# Side-chain replacements in a nanobody against Desulfobulbaceae sulfite reductase

Target, Desulfobulbaceae sulfite reductase (possibly a single domain): MASIEYGGSSFSVDEDGFLTNGMEEWNEQWVEYVKSEEGITDMTDEHWKVINALQDYYKKNGIAPMVRILSKTTGFPLKRIYELFPSGPGKGACKMAGLPKPTGCV

Starting nanobody, numbered sequentially along the chain: QVQLVESGGGLVQAGDSLRLSCAASGRDFSKHNMGWFRQALGKEREFVAVINGNGGAKYYTDSVKGRFTISRDNAKNTVYLQMNSLKPEDTAVYYCARSDKRSIVAFSREENINYWGQGTQVTVSS

The predicted pose of the binder on its target:
Amino acid sequence: MASIEYGGSSFSVDEDGFLTNGMEEWNEQWVEYVKSEEGITDMTDEHWKVINALQDYYKKNGIAPMVRILSKTTGFPLKRIYELFPSGPGKGACKMAGLPKPTGCV
Amino acid sequence: QVQLVESGGGLVQAGDSLRLSCAASGRDFSKHNMGWFRQALGKEREFVAVINGNGGAKYYTDSVKGRFTISRDNAKNTVYLQMNSLKPEDTAVYYCARSDKRSIVAFSREENINYWGQGTQVTVSS
């Protein structure tokens, strides 16, 4: 288990950099950290639409959505999701959303 | 080409402080994770600390937390390791390292390191 220090906060992460306590540890500083890692200049409504869709689905189902479901829910094709999150729906969007390392978001 | 040159090693007594520096050549210094590994005699090289490109995120191995502080000065293309409350078990060759991976957690694995310095010896006597 690792601990990342960012903005005066400490976050428990797994060996791939995902929050070990998931959305319980999730906050605005975590979003800022992952935003920095992704090279995203500004979070937009489209970024938040993806994040909210991931969090809502996870709260309801206990797992991350498959990419096809995320695409349908947001209305964004996979290409657009990669434009918003350069590391993709798994290592980018799911990580930023505070979901555990997903098998379904890849 | 990227070259990393460490300095600041030496012989100190337990409880002392020491500051290591790593001067980096090449472009895009501020875009890359930088950090330190160490290798004690007869042991595998182990991760010590990493700092991300803008200096906002840091990650440390457990044995140095609270005693070591990593920092960087992007105007000088330099990374520092401030080592306080040194112990004999901190005795090692310290290597500056650079990774082109985005994740600072990935830095802790040697296979993700793209460039190494020559190493500087730190010896802590009791």
């Amino acid at each position: 288990m690792a601990s990342i220090e960012y903005g005066g906060s400490s976050f428990s992460v797994d060996e791939d950099g995902f929050l070990t306590n998931g959305m319980e540890e999730w906050n605005e500083q975590w979003v800022e950290y992952v935003k920095s890692e992704e090279g995203i200049t500004d979070m937009t409504d489209e970024h938040w639409k993806v994040i909210n869709a991931l969090q809502d689905y996870y709260k309801k189902n206990g797992i991350a959505p498959m990419v096809r479901i995320l695409s349908k829910t947001t209305g964004f094709p996979l290409k657009r999701i990669y434009e918003l999150f350069p590391s993709g729906p798994g290592k980018g969007a799911c990580k930023m959303a505070g979901l555990p390392k997903p098998t379904g978001c890849v | 080409q990227v070259q990393l040159v460490e300095s600041g090693g030496g012989l100190v007594q337990a409880g002392d402080s020491l500051r290591l520096s790593c001067a980096a050549s090449g472009r895009d210094f501020s875009k890359h994770n930088m950090g330190w590994f160490r290798q004690a005699l007869g042991k595998e090289r182990e991760f010590v600390a990493v700092i991300n490109g803008n200096g906002g995120a840091k990650y440390y191995t457990d044995s140095v937390k609270g005693r070591f502080t990593i920092s960087r000065d992007n105007a000088k293309n330099t990374v520092y390791l401030q080592m306080n409350s040194l112990k004999p078990e901190d005795t090692a060759v310290y290597y500056c390292a650079r990774s082109d991976k985005r994740s600072i957690v990935a830095f802790s694995r040697e296979e993700n390191i793209n460039y190494w310095g020559q190493g500087t010896q730190v010896t802590v006597s009791s």

All structures and binding effects described here were computed, and none was measured.

## Tyrosine 59 to phenylalanine

Taken on its own, tyrosine 59 to phenylalanine appeared neutral for predicted binding. In the binder's CDR2, Tyr59 had rested against the target's strand residues Ala2 and Ser3, whereas phenylalanine met only Ala2. The hydroxyl therefore seemed dispensable. The starting design remained the incumbent.

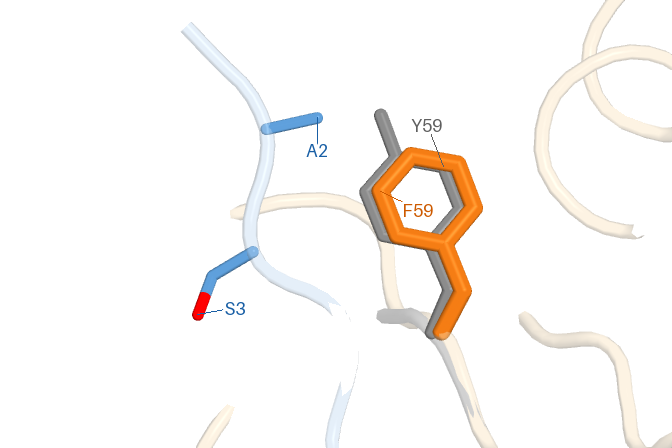
Tyrosine 59 to phenylalanine beside target Ala2 and Ser3, with the old side chain gray, the new one orange and target residues blue. Here and below, any dashes link polar atoms that lie close in one sampled model; the discussion ignores those that don't recur across predictions.

## Lysine 58 to asparagine and tyrosine 59 to glutamine

Carrying lysine 58 to asparagine and tyrosine 59 to glutamine, the modelled complex appeared less stable than the incumbent. Lys58 had formed a backbone-to-backbone hydrogen bond with target Glu5, next to the Tyr59 contacts. The variant could not be placed reliably, leaving it unclear which polar amide was responsible. Neither was kept.

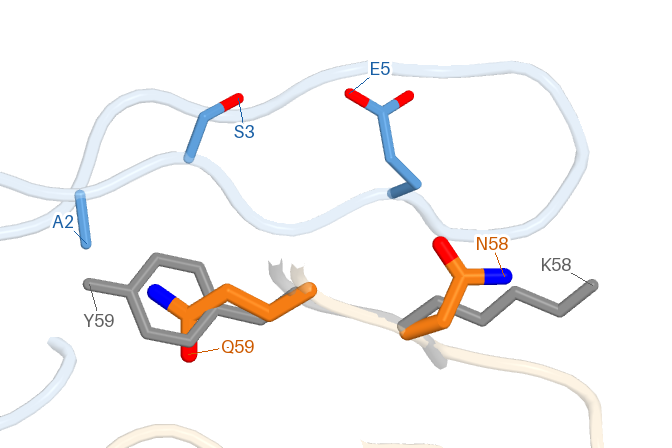
Lysine 58 to asparagine and tyrosine 59 to glutamine, with target Ala2, Ser3 and Glu5.

## Arginine 102 to tyrosine and valine 105 to phenylalanine

Arginine 102 to tyrosine with valine 105 to phenylalanine was predicted to make the binder stick far less tightly. In CDR3, Arg102 had formed a salt bridge with target Glu38, and Val105 had nestled against target Ile4, Glu15 and Gly17. No dependable pose emerged. Lost charge pairing, added bulk or both may have mattered, and the pair was discarded.

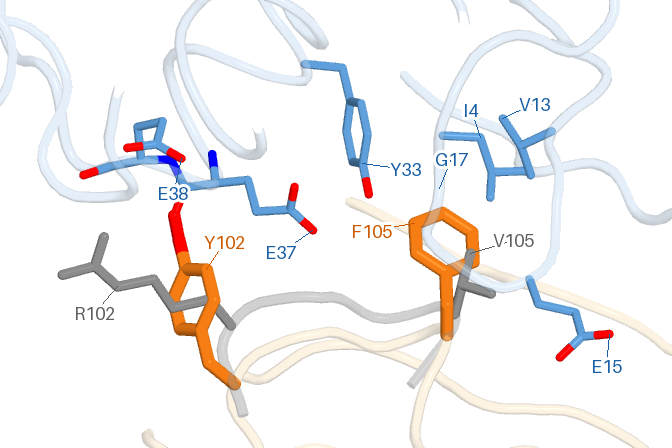
Arginine 102 to tyrosine and valine 105 to phenylalanine, with target residues including Ile4, Glu15, Gly17 and Glu38.

## Glycine 56 to methionine and alanine 57 to tryptophan

With glycine 56 to methionine and alanine 57 to tryptophan, predicted engagement of the target was impaired. In CDR2, Gly56 had grazed target Glu5, Tyr6 and Gly7, while Ala57 lay against Tyr33 of a target helix. Crowding was plausible, but the variant's position was too uncertain to show it. The incumbent stood.

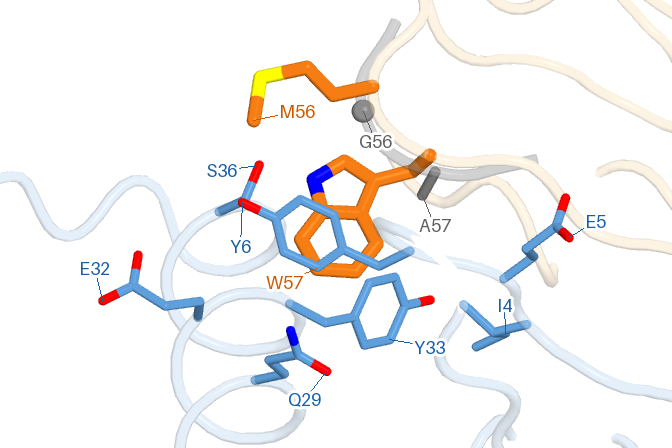
Glycine 56 to methionine and alanine 57 to tryptophan, with target residues including Glu5, Tyr6 and Tyr33.

## Alanine 57 to tyrosine

For alanine 57 to tyrosine, the computed call was far worse. The model gave no trustworthy binding arrangement. Because this replacement came alone, it implicated position 57 directly, suggesting that the space beside target Tyr33 admitted a methyl group but not an aromatic ring. Alanine was retained.

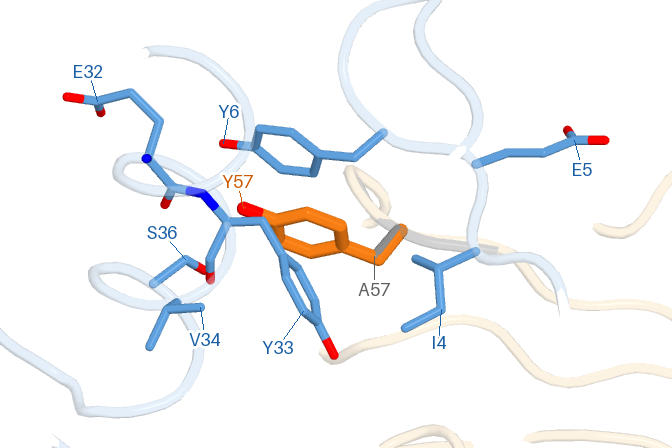
Alanine 57 to tyrosine, laid onto the earlier design's pose, with target residues including Tyr6 and Tyr33.

## Alanine 57 to leucine and arginine 109 to asparagine

Taken together, alanine 57 to leucine and arginine 109 to asparagine appeared to disfavor predicted binding strongly. Arg109, in CDR3, had only brushed target Glu15, and the variant had no reliable pose. The result again fitted limited room beside target Tyr33, although losing a positive charge near Glu15 could have contributed. Both were dropped.

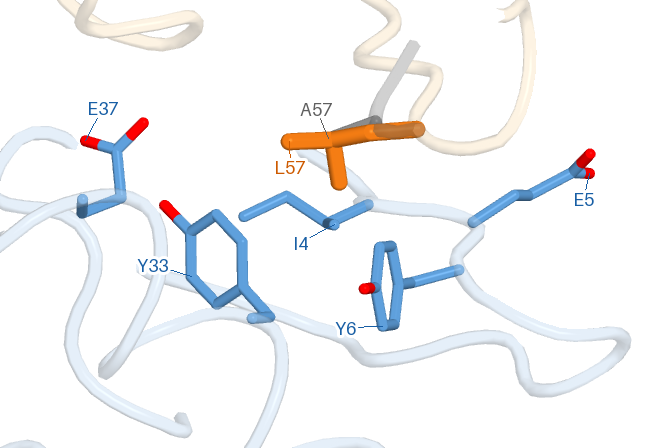
Alanine 57 to leucine, with target residues including Ile4, Tyr6 and Tyr33.

## Glycine 56 to leucine and valine 105 to glycine

Carrying glycine 56 to leucine and valine 105 to glycine, the modelled complex appeared much less stable than the incumbent. Its geometry was left uncertain. Glycine removed the side chain that had met target Ile4, Glu15 and Gly17, a plausible cost that could not be separated from the effect of Leu56. Neither was adopted.

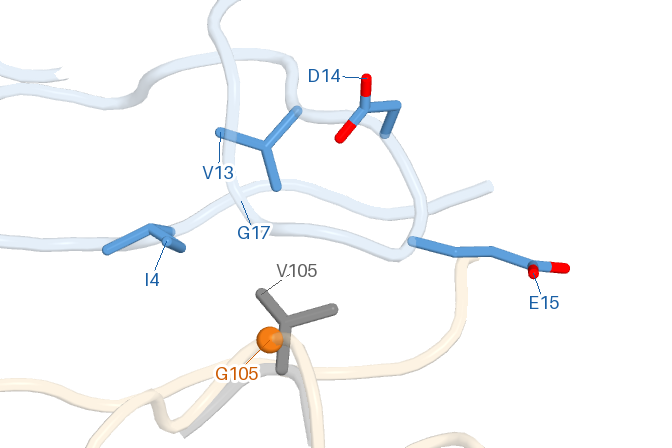
Valine 105 to glycine, with target residues including Ile4, Glu15 and Gly17.

## Serine 103 to glutamate

Put simply, serine 103 to glutamate made the binder stick more tightly in the prediction. Ser103 in CDR3 had scarcely reached target Glu37, whereas the longer glutamate lay against it. Binder Ile104 gained contact with target Tyr33 and a backbone hydrogen bond to Glu37, and Val105 exchanged target Glu15 for Asp16. Since two glutamates should repel, the benefit more likely came from a reseated loop than from charge. This design became the incumbent.

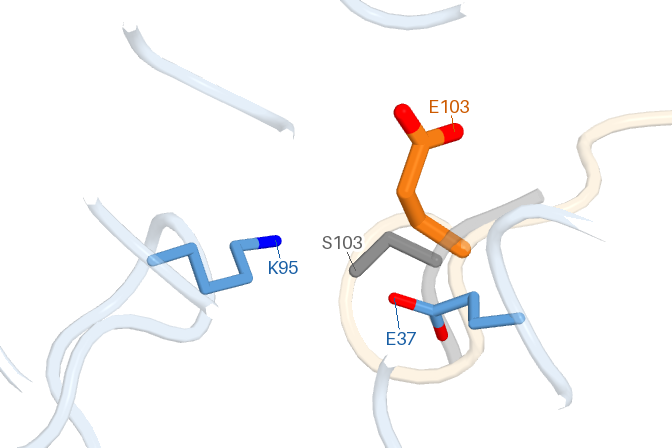
Serine 103 to glutamate, with target Glu37 and Lys95.

## Glycine 56 to alanine

When the binder took on glycine 56 to alanine, its predicted engagement was preserved. The added methyl group turned a glancing approach into contact with target Tyr6. Position 56 thus seemed not to require glycine, but the contact brought no evident gain and the incumbent was unchanged.

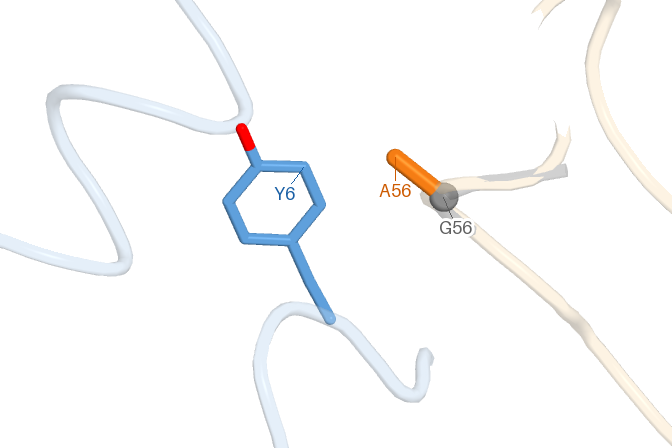
Glycine 56 to alanine, with target Tyr6.

## Tyrosine 59 to phenylalanine and isoleucine 104 to glycine

Tyrosine 59 to phenylalanine with isoleucine 104 to glycine drew a computed call of far worse. Ile104 had contacted target Ile4 and Tyr33 while its backbone bonded to Glu37. The variant could not be positioned with confidence. As Phe59 had been neutral in the starting design, suspicion fell on Gly104, which would remove hydrophobic packing and loosen the loop. The pair was rejected.

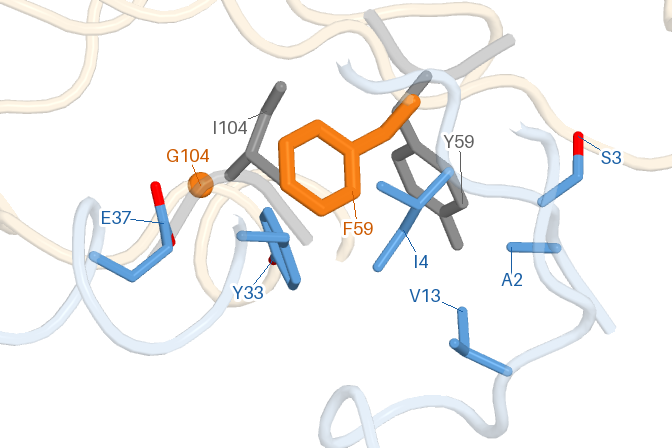
Tyrosine 59 to phenylalanine and isoleucine 104 to glycine, with target residues including Ala2, Ile4, Tyr33 and Glu37.

## Tyrosine 59 to methionine and isoleucine 104 to methionine

Taken together, tyrosine 59 to methionine and isoleucine 104 to methionine appeared to favor predicted binding. Met59 touched target Ala2 and Ile4 instead of Ala2 and Ser3, and Met104 kept the isoleucine's contacts. Binder framework residues Tyr60 and Asp62 gained backbone-to-backbone hydrogen bonds with target Ser3 and Met1, respectively. Binder Glu103 drew away from target Glu37, and Val105 from Ile4 and Asp16.

Flexible methionines may have let the two backbones pair more fully, though neither was tested alone. Both joined Glu103 in the new incumbent.

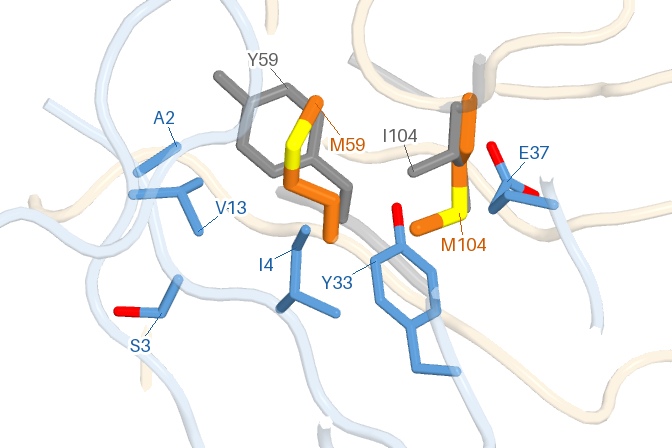
Tyrosine 59 to methionine and isoleucine 104 to methionine, with target residues including Ala2, Ser3, Ile4 and Tyr33.

## Glycine 53 to serine and methionine 59 to tyrosine

Carrying glycine 53 to serine and methionine 59 to tyrosine, the modelled complex appeared less stable than the incumbent. Position 53, in CDR2, made no consistent target contact with either residue. Tyr59 kept target Ala2 but lost Ile4, and the backbone bonds of binder Tyr60 and Asp62 disappeared. This supported a link between Met59 and backbone pairing, although Ser53 might have acted indirectly. The incumbent was retained.

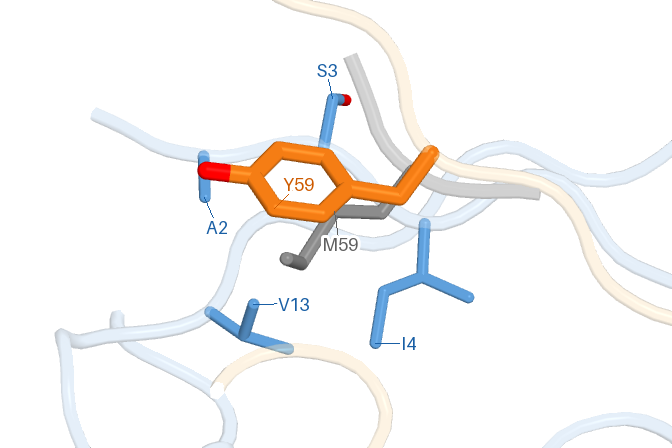
Methionine 59 to tyrosine, with target Ala2, Ser3, Ile4 and Val13.

## Glutamate 103 to histidine and methionine 104 to phenylalanine

Glutamate 103 to histidine with methionine 104 to phenylalanine left the binder sticking about as tightly as before, by prediction. His103 only skimmed target Glu37 and Ser87. Phe104 lost target Ile4 but kept Tyr33 and the backbone bond to Glu37, while binder Val105 regained target Asp16. An acid at 103 therefore seemed inessential in this combination. The incumbent stayed.

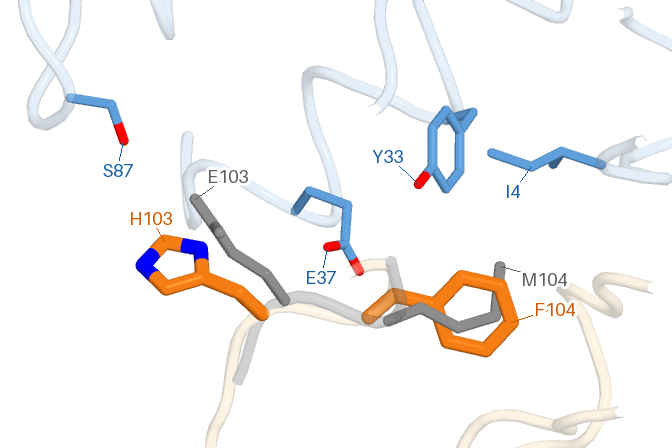
Glutamate 103 to histidine and methionine 104 to phenylalanine, with target Ile4, Tyr33, Glu37 and Ser87.

## Glycine 56 to arginine and valine 105 to isoleucine

With glycine 56 to arginine and valine 105 to isoleucine, predicted engagement was enhanced. Arg56 lay against target Tyr6. Val105 had by then contacted only target Gly17, whereas isoleucine spanned the loop of Glu15, Asp16 and Gly17. Binder Met104 shifted from target Ile4 and Tyr33 onto Glu37.

Fuller coverage of that loop may have helped, as may arginine's affinity for aromatic rings and acidic surfaces, but their shares were unresolved. Both entered the new incumbent.

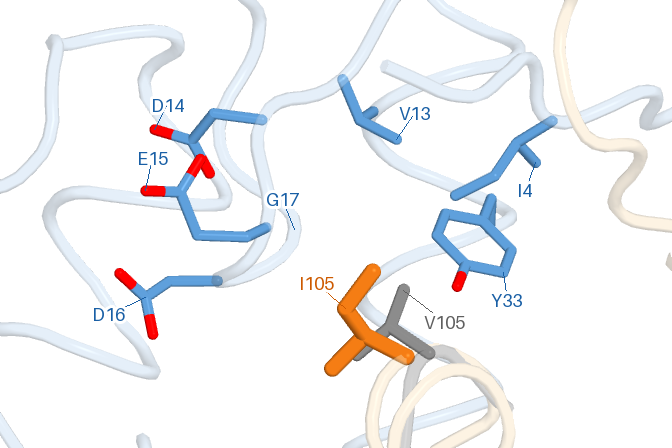
Valine 105 to isoleucine, with target residues including Glu15, Asp16 and Gly17.

## Lysine 58 to tyrosine and isoleucine 105 to tyrosine

For lysine 58 to tyrosine with isoleucine 105 to tyrosine, the computed call was far worse. Tyr58 kept the backbone bond to target Glu5 and added packing there. Tyr105 retained the loop contacts and hydrogen-bonded to target Lys95 and the Asp16 backbone. However, binder Tyr60 and Asp62 lost their backbone bonds, and Tyr60 left target Glu5. The local gains apparently did not offset the disrupted pairing, and both replacements were discarded.

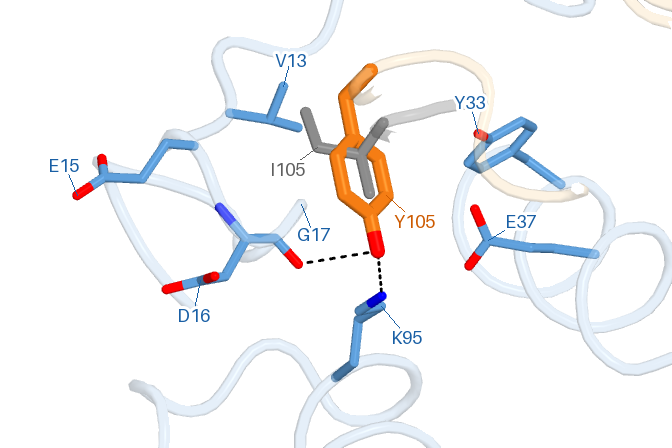
Isoleucine 105 to tyrosine, with target residues including Glu15, Asp16, Gly17 and Lys95.

## Lysine 58 to tyrosine

Taken on its own, lysine 58 to tyrosine appeared to disfavor predicted binding. The ring again lay on target Glu5, and binder Glu103 and Met104 regained target Glu37 and Tyr33, respectively. Yet Met59 lost target Ile4, and Tyr60 lost both Glu5 and its backbone bond to Ser3. Tyr58 may have displaced Tyr60, besides removing a favorable charge. The loss was smaller than in the preceding design, suggesting that Tyr105 had added its own cost. Lys58 was kept.

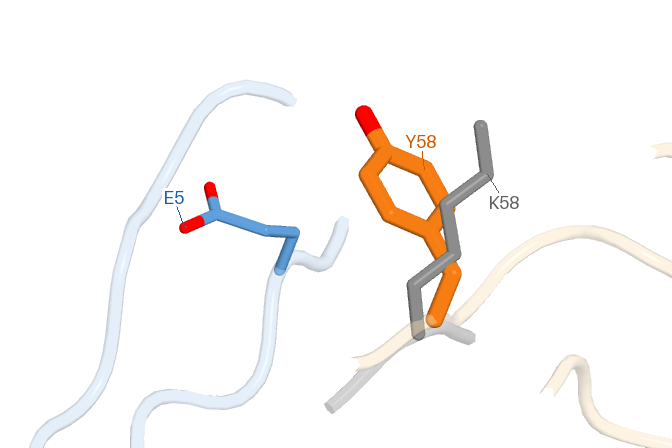
Lysine 58 to tyrosine, with target Glu5.

## Arginine 102 to serine and isoleucine 105 to phenylalanine

Carrying arginine 102 to serine and isoleucine 105 to phenylalanine, the modelled complex appeared far less stable than the incumbent. Arg102 had rested on target Glu38 and hydrogen-bonded to the backbone of Glu37 and Glu38, whereas the short serine merely grazed Glu37. Phe105 kept target Asp16 and Gly17 but lost Glu15. Either loss could have mattered, and neither replacement was carried forward.

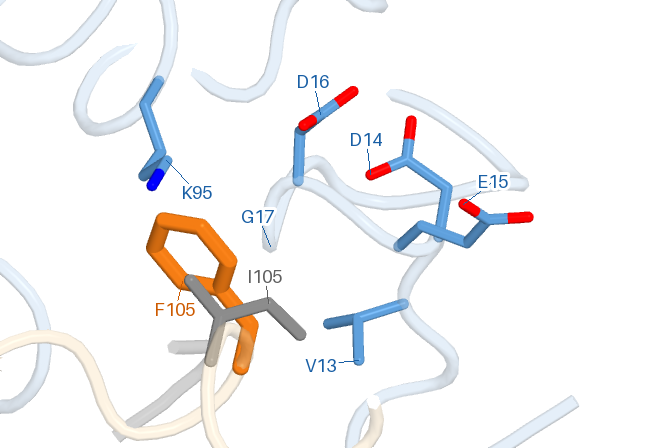
Isoleucine 105 to phenylalanine, with target residues including Glu15, Asp16 and Gly17.

## Methionine 104 to aspartate and isoleucine 105 to leucine

Methionine 104 to aspartate with isoleucine 105 to leucine was predicted to make the binder stick much less tightly. Asp104 kept the backbone bond to target Glu37 but brought a like charge close to it. Leu105 held only Asp16 of the target loop. Farther away, binder Asp62 lost a hydrogen bond to target Ser3, and Lys65 lost those to Ser3 and Ser10. Repulsion and a poorer shape match were both plausible causes. The incumbent stood.

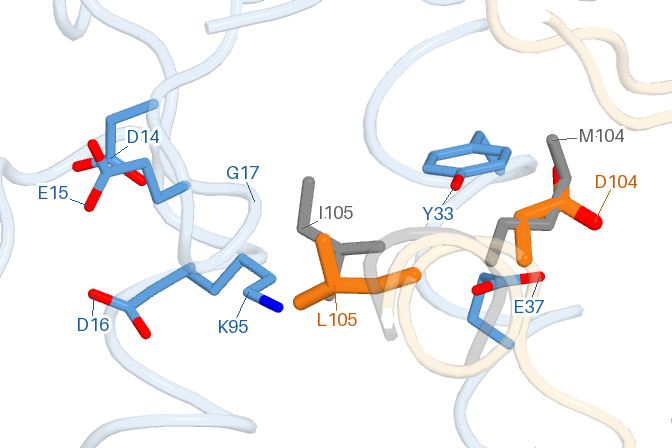
Methionine 104 to aspartate and isoleucine 105 to leucine, with target residues including Glu15, Asp16, Gly17 and Glu37.

## Glutamate 103 to lysine and methionine 104 to tyrosine

When the binder took on glutamate 103 to lysine and methionine 104 to tyrosine, its predicted engagement was severely impaired. Lys103 hydrogen-bonded to target Ser87. Tyr104 hydrogen-bonded to target Tyr33 and touched both Tyr33 and Glu37, but the backbone bond to Glu37 was gone, and binder Ile105 lost target Glu15 and Asp16. The new bonds may have come at the expense of CDR3's seating. Both replacements were rejected.

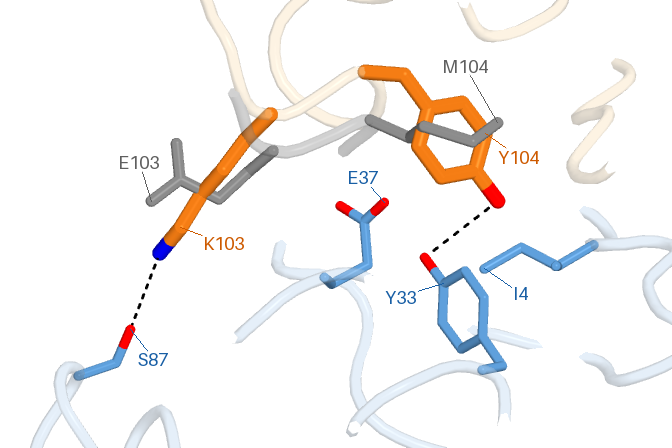
Glutamate 103 to lysine and methionine 104 to tyrosine, with target Ile4, Tyr33, Glu37 and Ser87.

## The final design and what the predictions favored

The best design carried Arg56, Met59, Glu103, Met104 and Ile105. It was predicted to bind far better than the starting nanobody, with a confidently modelled interface.

Final sequence: QVQLVESGGGLVQAGDSLRLSCAASGRDFSKHNMGWFRQALGKEREFVAVINGNGRAKMYTDSVKGRFTISRDNAKNTVYLQMNSLKPEDTAVYYCARSDKREMIAFSREENINYWGQGTQVTVSS

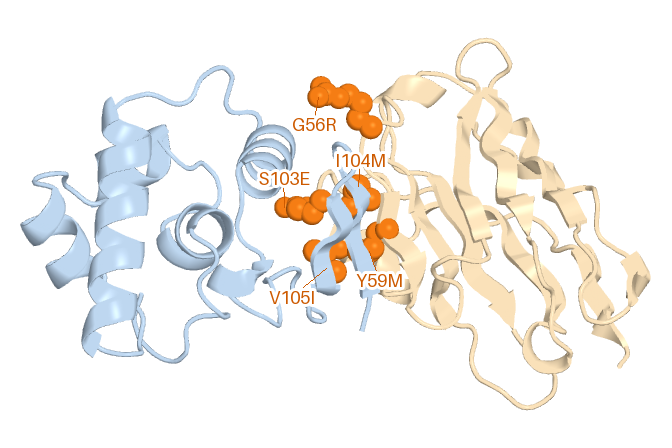
The final complex, with the target pale blue, the binder pale orange and side chains differing from the start as orange spheres.

Along the target's N-terminal strand, the predictions favored backbone pairing of binder Lys58, Tyr60 and Asp62 with target Glu5, Ser3 and Met1, supported by hydrogen bonds from binder Lys65 to target Ser3 and Ser10. Lysine at 58 and a flexible, nonpolar methionine at 59 suited this arrangement. Position 57 favored a small alanine against target Tyr6 and Tyr33, whereas position 56 accommodated a long arginine.

In CDR3, the predictions favored arginine at 102 against target Glu38, a nonpolar residue at 104 with its backbone bonded to target Glu37, and isoleucine at 105 across target Glu15 to Gly17. Glutamate at 103 improved on serine, probably indirectly.

The clearest replacements to avoid were tyrosines at 57 and 58. Evidence from paired replacements also argued against other bulky residues at 57, losing Arg102, glycine, aspartate or tyrosine at 104, and glycine, leucine or aromatic rings at 105. Extra side-chain hydrogen bonds were not favored when they came at the cost of backbone bonds to the target.